# Nanobody design against a BrnT-like toxin

An arginine on a loop of the BrnT-like toxin stands out in an otherwise largely nonpolar site, which spans several strands and a leucine-rich helical stretch. All structures and binding changes described here come from computer prediction, not from laboratory measurement.

Target sequence: MRIETTTSARDHGINDAEIRIVVSYPALQVPIAARRAGAAPVLFIGPAGANEPYIEVIADLADASVAVVFHAMMLRRQLVASLGLTALLPKNIYGPQRPQRK

Starting nanobody: EVQLVESGGGVVQPGGSLRLSCAASGFTISDYVLYWYRQAAGIERELIASIFTNGRTMYVDSVKGRFTISRDNSENTMYLQMNSLRAEDTGLYYCAAQNAAGGGGYFSLDNIYWGQGTLVTVSS

Predicted structure:
């Protein structure tokens, strides 16, 4: 499965290599509600390297041949709480948000 | 009024099976992503199974191959078939629903509706 990124996926300072690692080796994946018919968004949560803070990545998997990544940023506590994922994730996984890219 | 009501919990021996139901009222489940969570004593609630509006399913590793989530839109009900039950499956099982419709952007993480839970006890 190919991984393709949109411009919006880069807005929060997560680079394409980090996105690829998190989508390929996630600690957790969760389907989430799509706002568009035919979309199949999945949340991927995990670090891009050992002992690094966790990243949240969202990709549309409607096409089985490609993951289209449209969102990536440092993992938010509110996202984890909203989806009831706290017990599925390690402690001390959060880091500061990165500067937005232009 | 939106409600989710779980049923089908009970006491079962290891290796046994149970089928949980989650009946929805006040909304139609067809446009919702549906989830099963469980909560063991002393632990926070954990996600175990999900089903998309298009019927695609996802499971955590600890239940893959043993549990099956399904939906019946005509009955406005979601199910969890639990086979090969183990002592560590003991806990309070919750259904949850998330609305897919509305707004701008790609997704919404607001408005998750929760059931009250049904108890499953697996004891030897």
């Amino acid at each position: 499965m190919r991984i393709e990124t949109t411009t919006s996926a880069r807005d929060h300072g997560i680079n394409d290599a980090e996105i690829r690692i998190v989508v390929s080796y996630p600690a957790l994946q969760v389907p989430i509600a799509a706002r568009r018919a035919g979309a199949a968004p999945v949340l991927f949560i995990g670090p891009a390297g050992a002992n690094e803070p966790y990243i949240e990545v969202i990709a549309d998997l409607a096409d089985a041949s490609v993951a289209v990544v449209f969102h990536a940023m440092m993992l938010r506590r509110q996202l984890v709480a909203s989806l009831g994922l706290t017990a599925l994730l390690p402690k001390n996984i959060y880091g500061p948000q990165r500067p937005q890219r232009k | 009024e939106v409600q989710l009501v779980e049923s089908g919990g009970g006491v079962v021996q290891p290796g046994g099976s149970l089928r949980l139901s989650c009946a929805a009222s006040g909304f139609t489940i067809s446009d919702y992503v549906l989830y099963w969570y469980r909560q063991a004593a002393g632990i926070e609630r954990e996600l175990i199974a999900s089903i998309f509006t298009n019927g695609r399913t996802m499971y955590v590793d600890s239940v893959k191959g043993r549990f099956t989530i399904s939906r019946d839109n005509s009955e406005n009900t979601m199910y969890l078939q639990m086979n090969s039950l183990r002592a560590e499956d003991t806990g309070l099982y919750y259904c949850a629903a998330q609305n897919a419709a509305g707004g701008g952007g790609y997704f919404s993480l607001d408005n998750i509706y929760w059931g009250q839970g049904t108890l499953v006890t697996v004891s030897s």

Residues are numbered sequentially along each chain, not by an antibody scheme. At the start, the binder's CDR1 and CDR2 lie around target P31, its framework covers target L83 to L88, and its CDR3 reaches the arginine, target R35. Each mutant is made from the best design so far, the incumbent, and compared with it. Changes are always to the binder.

1. With Y35F, S50W and R56M introduced, the binder's predicted affinity falls. In CDR1, Y35 hydrogen-bonds to the backbone of target P31, while in CDR2, S50 rests against that proline and R56 grazes target L61. The mutant cannot be placed reliably, perhaps because it loses the tyrosine hydroxyl or crowds the proline.

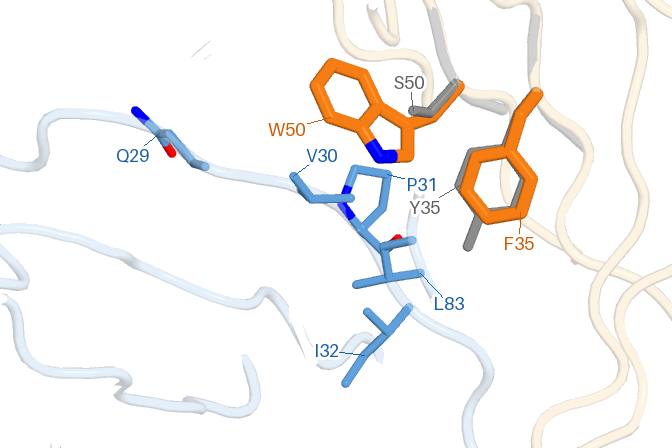
S50W and Y35F are overlaid on the earlier pose near target V30, P31 and I32, with old side chains gray, new ones orange and target residues blue. In every panel, a dashed line is a polar contact in that particular model; the text goes by what most predictions agree on, which may be fewer bonds.

2. The Q98E, I112Y mutant's modelled grip is looser than before. In the incumbent's CDR3, Q98 lies against target A33 and bonds to its backbone, and I112 touches target L83. No dependable pose emerges, but a charge and a larger polar ring may suit these nonpolar neighbours poorly.

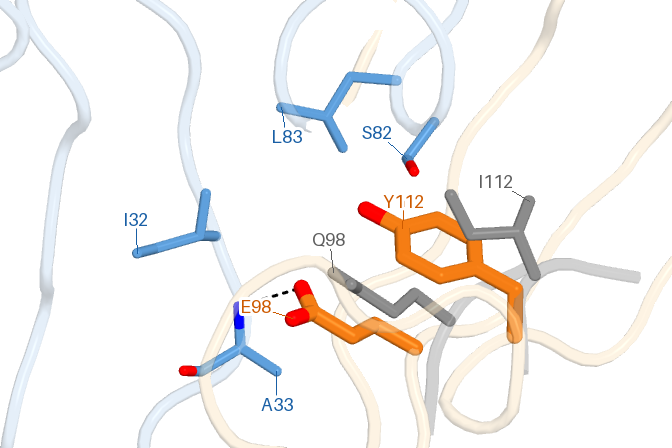
Q98E and I112Y are shown with target I32, A33, S82 and L83.

3. F52A, G104D and D110M together are computed as probably tighter than the incumbent, and all three are carried forward. In CDR3, D104 forms a salt bridge with target R35 where glycine offered a backbone hydrogen bond, and M110 brushes target S82. In CDR2, A52 gives up most of the old ring's contact with target P31, A40 and V42. Binder Y106 gains target I58 but loses its backbone bond to target R35. Charge pairing may outweigh the losses, though no change is tested alone.

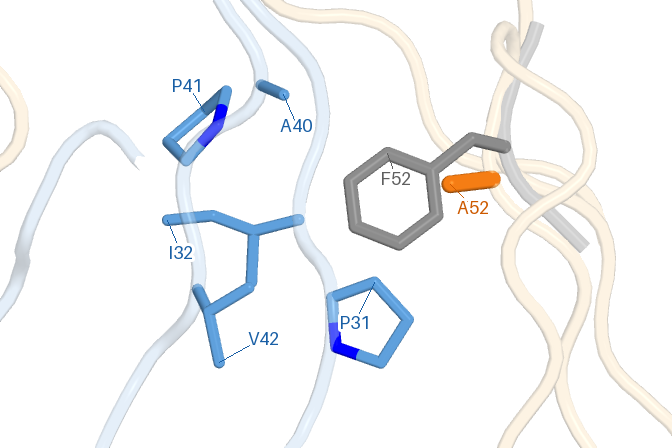
F52A is shown with target P31, A40 and V42.

4. The Y35L, I112W mutant is predicted to bind far worse. Leucine cannot reproduce the bond from Y35 to the backbone of target P31, and tryptophan may be too large where I112 meets target L83. Without a trustworthy pose, both explanations remain inferences.

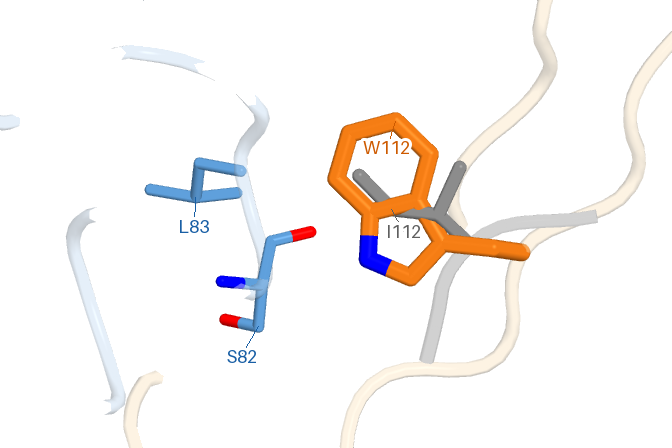
I112W is shown beside target S82 and L83.

5. According to the prediction, V33L and Q98W make the binder far worse at holding the target. V33 in CDR1 already fits against target P31, I32 and A33, and Q98 shares the latter two. The mutant's placement is uncertain, but enlarging both side chains plausibly overfills this space.

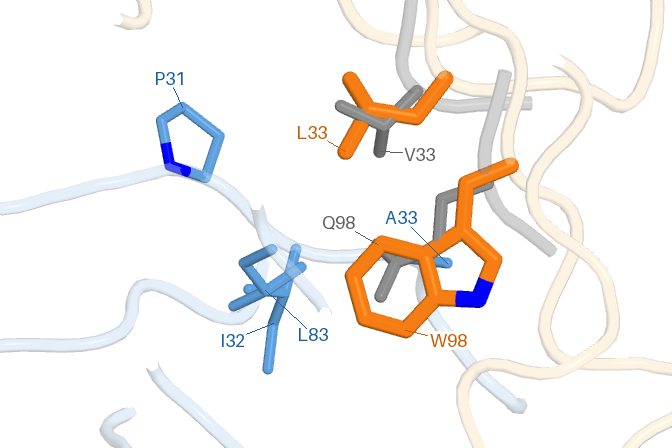
V33L and Q98W are shown with target P31, I32, A33 and L83.

6. With V33F and G102W introduced, computed affinity falls sharply, and no convincing complex forms. Position 33 again grows beside target P31 to A33. In CDR3, G102 bonds through its backbone to target R35, and tryptophan may disfavour the loop shape that allows this.

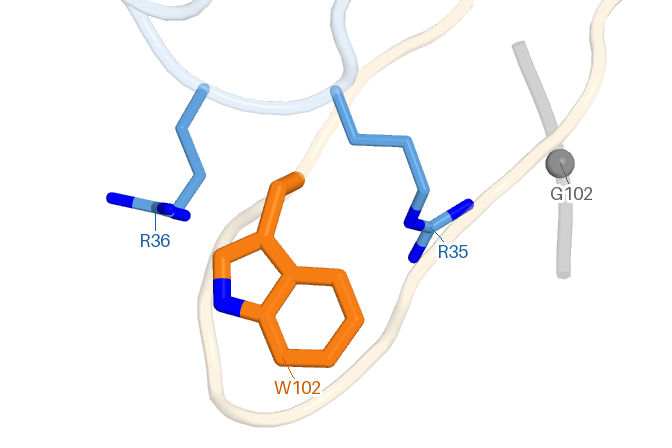
G102W is overlaid on the earlier pose near target R35 and R36.

7. The N99G, G105S, M110D mutant's predicted grip is about the same, so the incumbent stays. The original CDR3 residues only skim target A33, R35 and S82 respectively. The first two light contacts persist, while D110 has no steady partner. These positions seem to contribute little in this design.

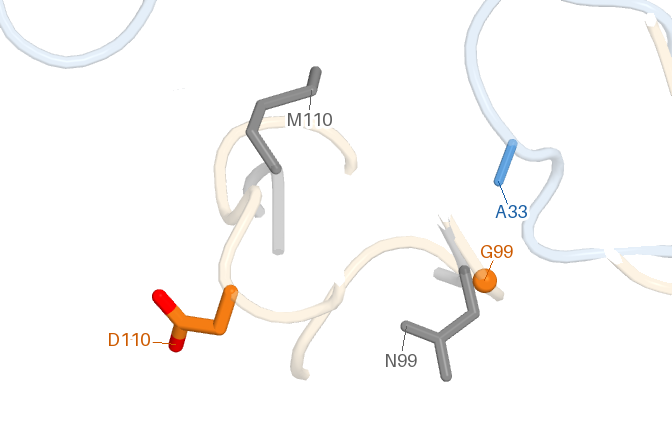
M110D and N99G are shown near target A33, with the old binder overlaid on the new pose.

8. Q98R with L109Y is modelled as probably looser than the incumbent. Residue 98 leaves target I32 and A33 to bond with the backbone of target S82. Y109, replacing a CDR3 leucine with no steady contact, takes over the bond to target A33, and binder I112 loses target L83. The new hydrogen bonds apparently do not repay the lost packing.

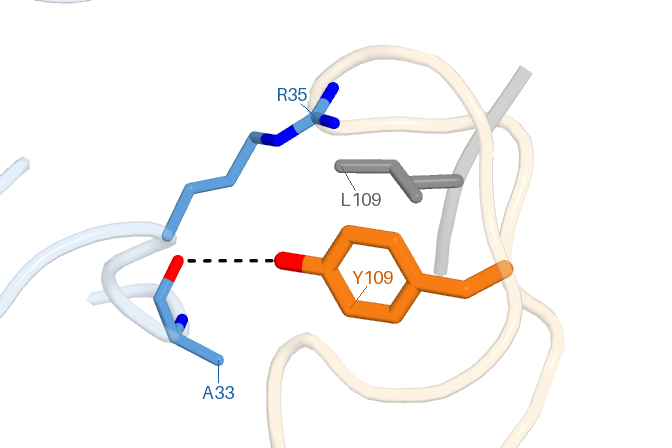
L109Y is shown with target A33 and R35.

9. The S108W, L109Y mutant is expected to bind about as well, and is not kept. W108 gives a previously idle CDR3 position contact with target R35 and F70, while Y109 finds no steady partner. Binder Y106 meanwhile loses target I58, so gain and loss may cancel.

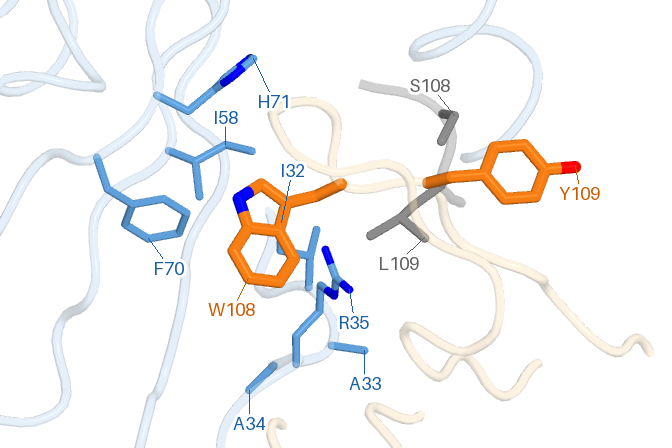
S108W and L109Y are shown near target R35, I58 and F70, with the old binder overlaid on the new pose.

10. According to the prediction, N99M and Y106H weaken the binder's hold. Position 99 just grazes target A33 either way. Y106 in CDR3 sits against target I32, I58 and F70, whereas H106 makes no lasting contact. The smaller, more polar ring probably fills this hydrophobic patch poorly.

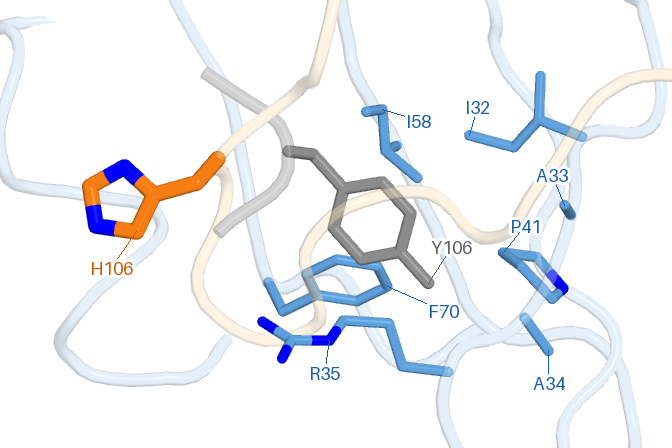
Y106H is shown with target I32, R35, I58 and F70.

11. With Q98M and D104R introduced, predicted affinity drops steeply. Methionine lacks the amide that bonds to the backbone of target A33, and arginine puts a positive charge where D104 pairs with target R35. Repulsion is a reasonable suspect, but there is no reliable pose to check it against.

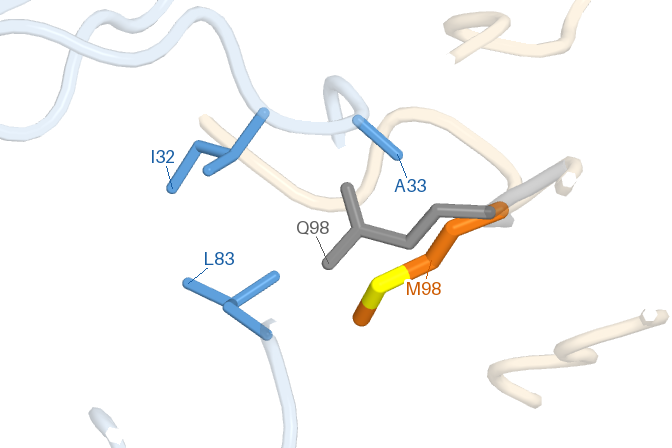
Q98M is overlaid on the earlier pose near target I32, A33 and L83.

12. The Q98L, A101P mutant's modelled grip is far tighter, and it becomes the incumbent. L98 gives up the hydrogen bond to target A33 but stays against target I32 and A33 and now reaches target L83. In CDR3, P101 rests on target R35, where alanine had no steady contact. Binder Y35, Y106 and L109 also gain contacts with target V30, R76 and Q78 respectively. A compact, branched leucine may bridge the target's loop and helix while proline stiffens CDR3, but the credit belongs to the pair.

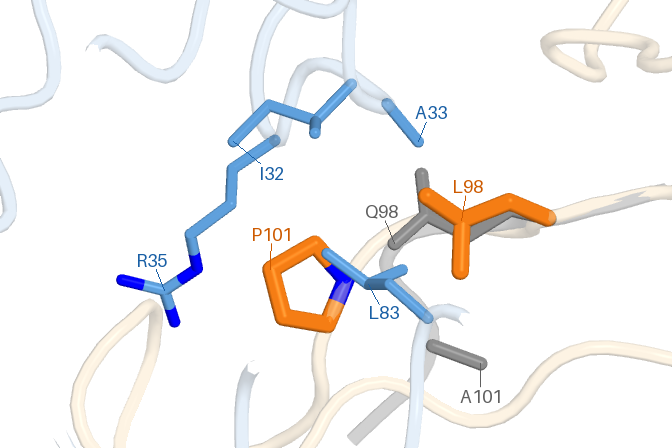
Q98L and A101P are shown with target I32, A33, R35 and L83.

13. R56M with F107N is computed as probably tighter than the incumbent, and both are kept. Position 56 remains peripheral, now skimming target P31 and V42. N107 retains a backbone bond to target R76 but sheds the ring's contacts with target H12, H71 and M73. Binder Y106 picks up target H71 and binder L109 gains target L79, so removing the ring may let its neighbours settle closer.

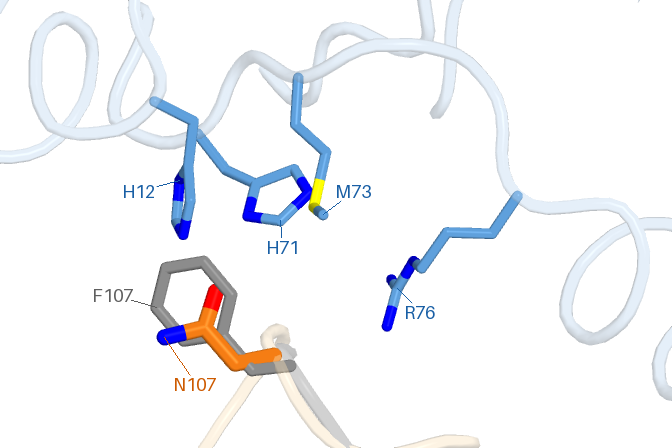
F107N is shown with target H12, H71, M73 and R76.

14. The L98R, Y106R mutant is predicted to bind far worse. L98 spans target I32, A33 and L83, and Y106 nestles among target I32, R35, I58, F70 and H71. The mutant has no credible pose, consistent with the cost of putting positive charges into mostly nonpolar sites near a target arginine.

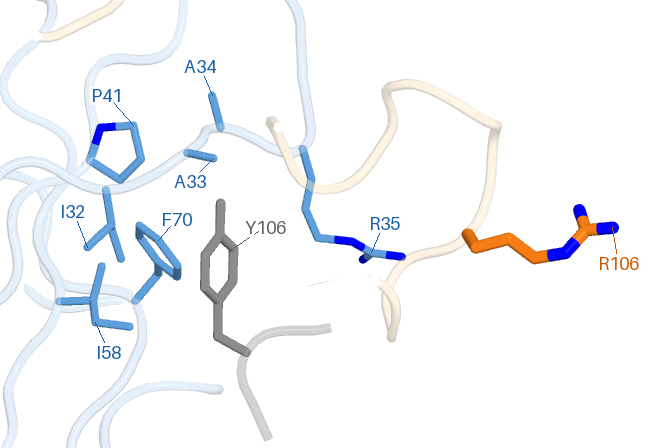
Y106R is overlaid on the earlier pose near target I32, R35, I58 and F70.

15. According to the prediction, Y35K and N99Y leave the binder much worse at holding the target. Y35 now lies against target V30 as well as bonding to target P31, while N99 hardly reaches target A33. The new pose is unresolved, but lysine seems unlikely to replace both ring and hydroxyl.

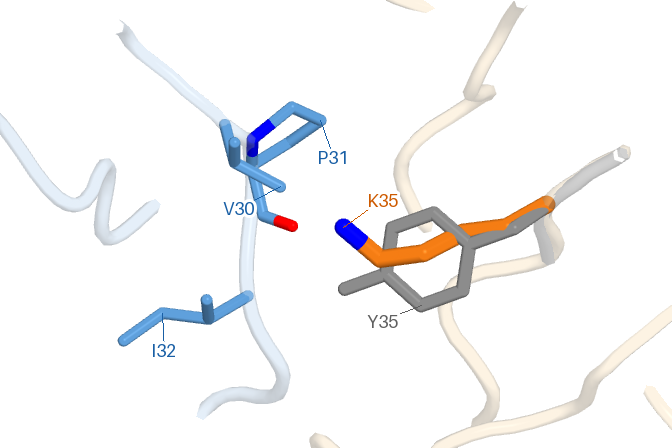
Y35K is overlaid on the earlier pose near target V30, P31 and I32.

16. With P101L and Y106W introduced, modelled affinity falls sharply. L101 loses proline's contact with target R35, and binder A100 comes away too. W106 keeps target I32, I58 and the bond to target R76, but loses packing with target R35, F70 and H71 and the bonds to the backbone of target A33 and R35. An aromatic ring alone may not be enough here.

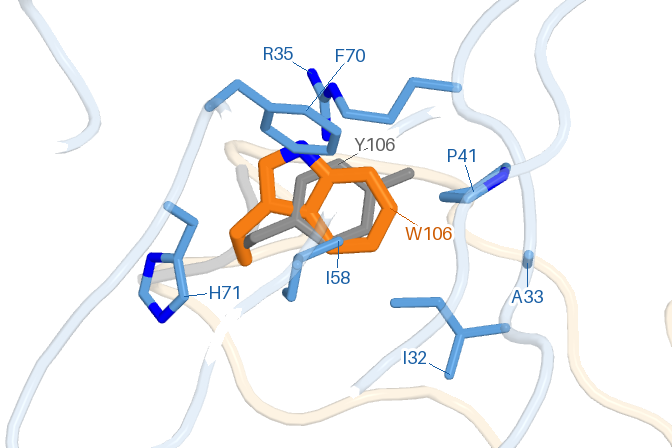
Y106W is shown with target I32, R35, I58, F70 and H71.

17. P101A with M110P is predicted to be probably looser than the incumbent, which stays. A101 loses hold of target R35, and residue 110 moves from target I32 to target L79, S82 and L83. Binder L98 loses target L83 and binder Y106 loses target H71, suggesting that the added helix contacts come at the expense of more useful ones.

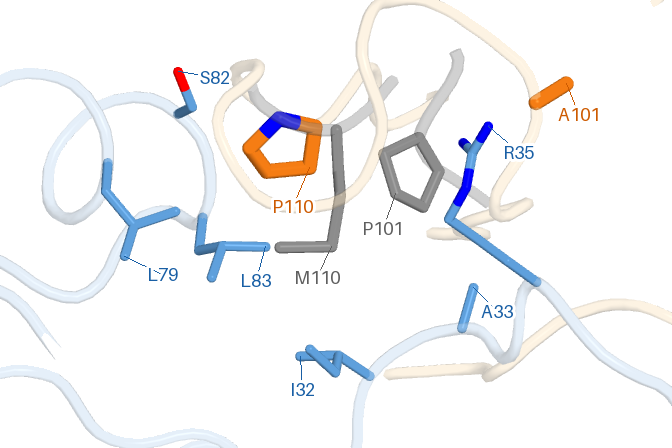
M110P and P101A are shown with target I32, R35, L79, S82 and L83.

The best design is mutant 13, which carries F52A, R56M, Q98L, A101P, G104D, F107N and D110M. It is predicted to bind far better than the start, and its interface is modelled with confidence.

Final sequence: EVQLVESGGGVVQPGGSLRLSCAASGFTISDYVLYWYRQAAGIERELIASIATNGMTMYVDSVKGRFTISRDNSENTMYLQMNSLRAEDTGLYYCAALNAPGGDGYNSLMNIYWGQGTLVTVSS

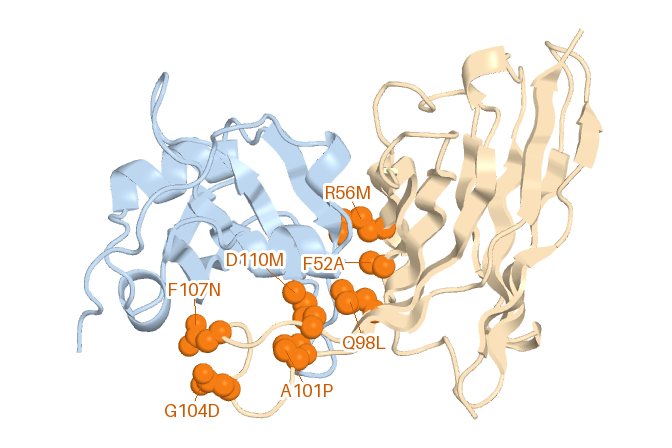
The final complex shows the target in pale blue and the binder in pale orange, with side chains that differ from the start as orange spheres.

The predictions favour a binder that joins the target's I32 to R35 loop to its helical stretch through closely fitted nonpolar side chains. Because changes always come in groups, preferences at single positions are inferences. In CDR3, they point to leucine at 98 between target I32 and L83, proline at 101 and glycine at 102 beside target R35, and tyrosine at 106, which both fills the patch at target I58 and F70 and bonds to the loop backbone. Aspartate looks preferable to arginine at 104, although its salt bridge is not among the final contacts.

Outside CDR3, the favoured designs keep a small valine at 33 and a hydrogen-bonding tyrosine at 35. Binder Y37, L47 and V60 cover the helical stretch and M58 covers the strands, though none is varied. Large rings appear dispensable at binder positions 52 and 107. The predictions argue against extra bulk at 33 or 112, a charge or tryptophan at 98, and replacing Y35, P101 or Y106.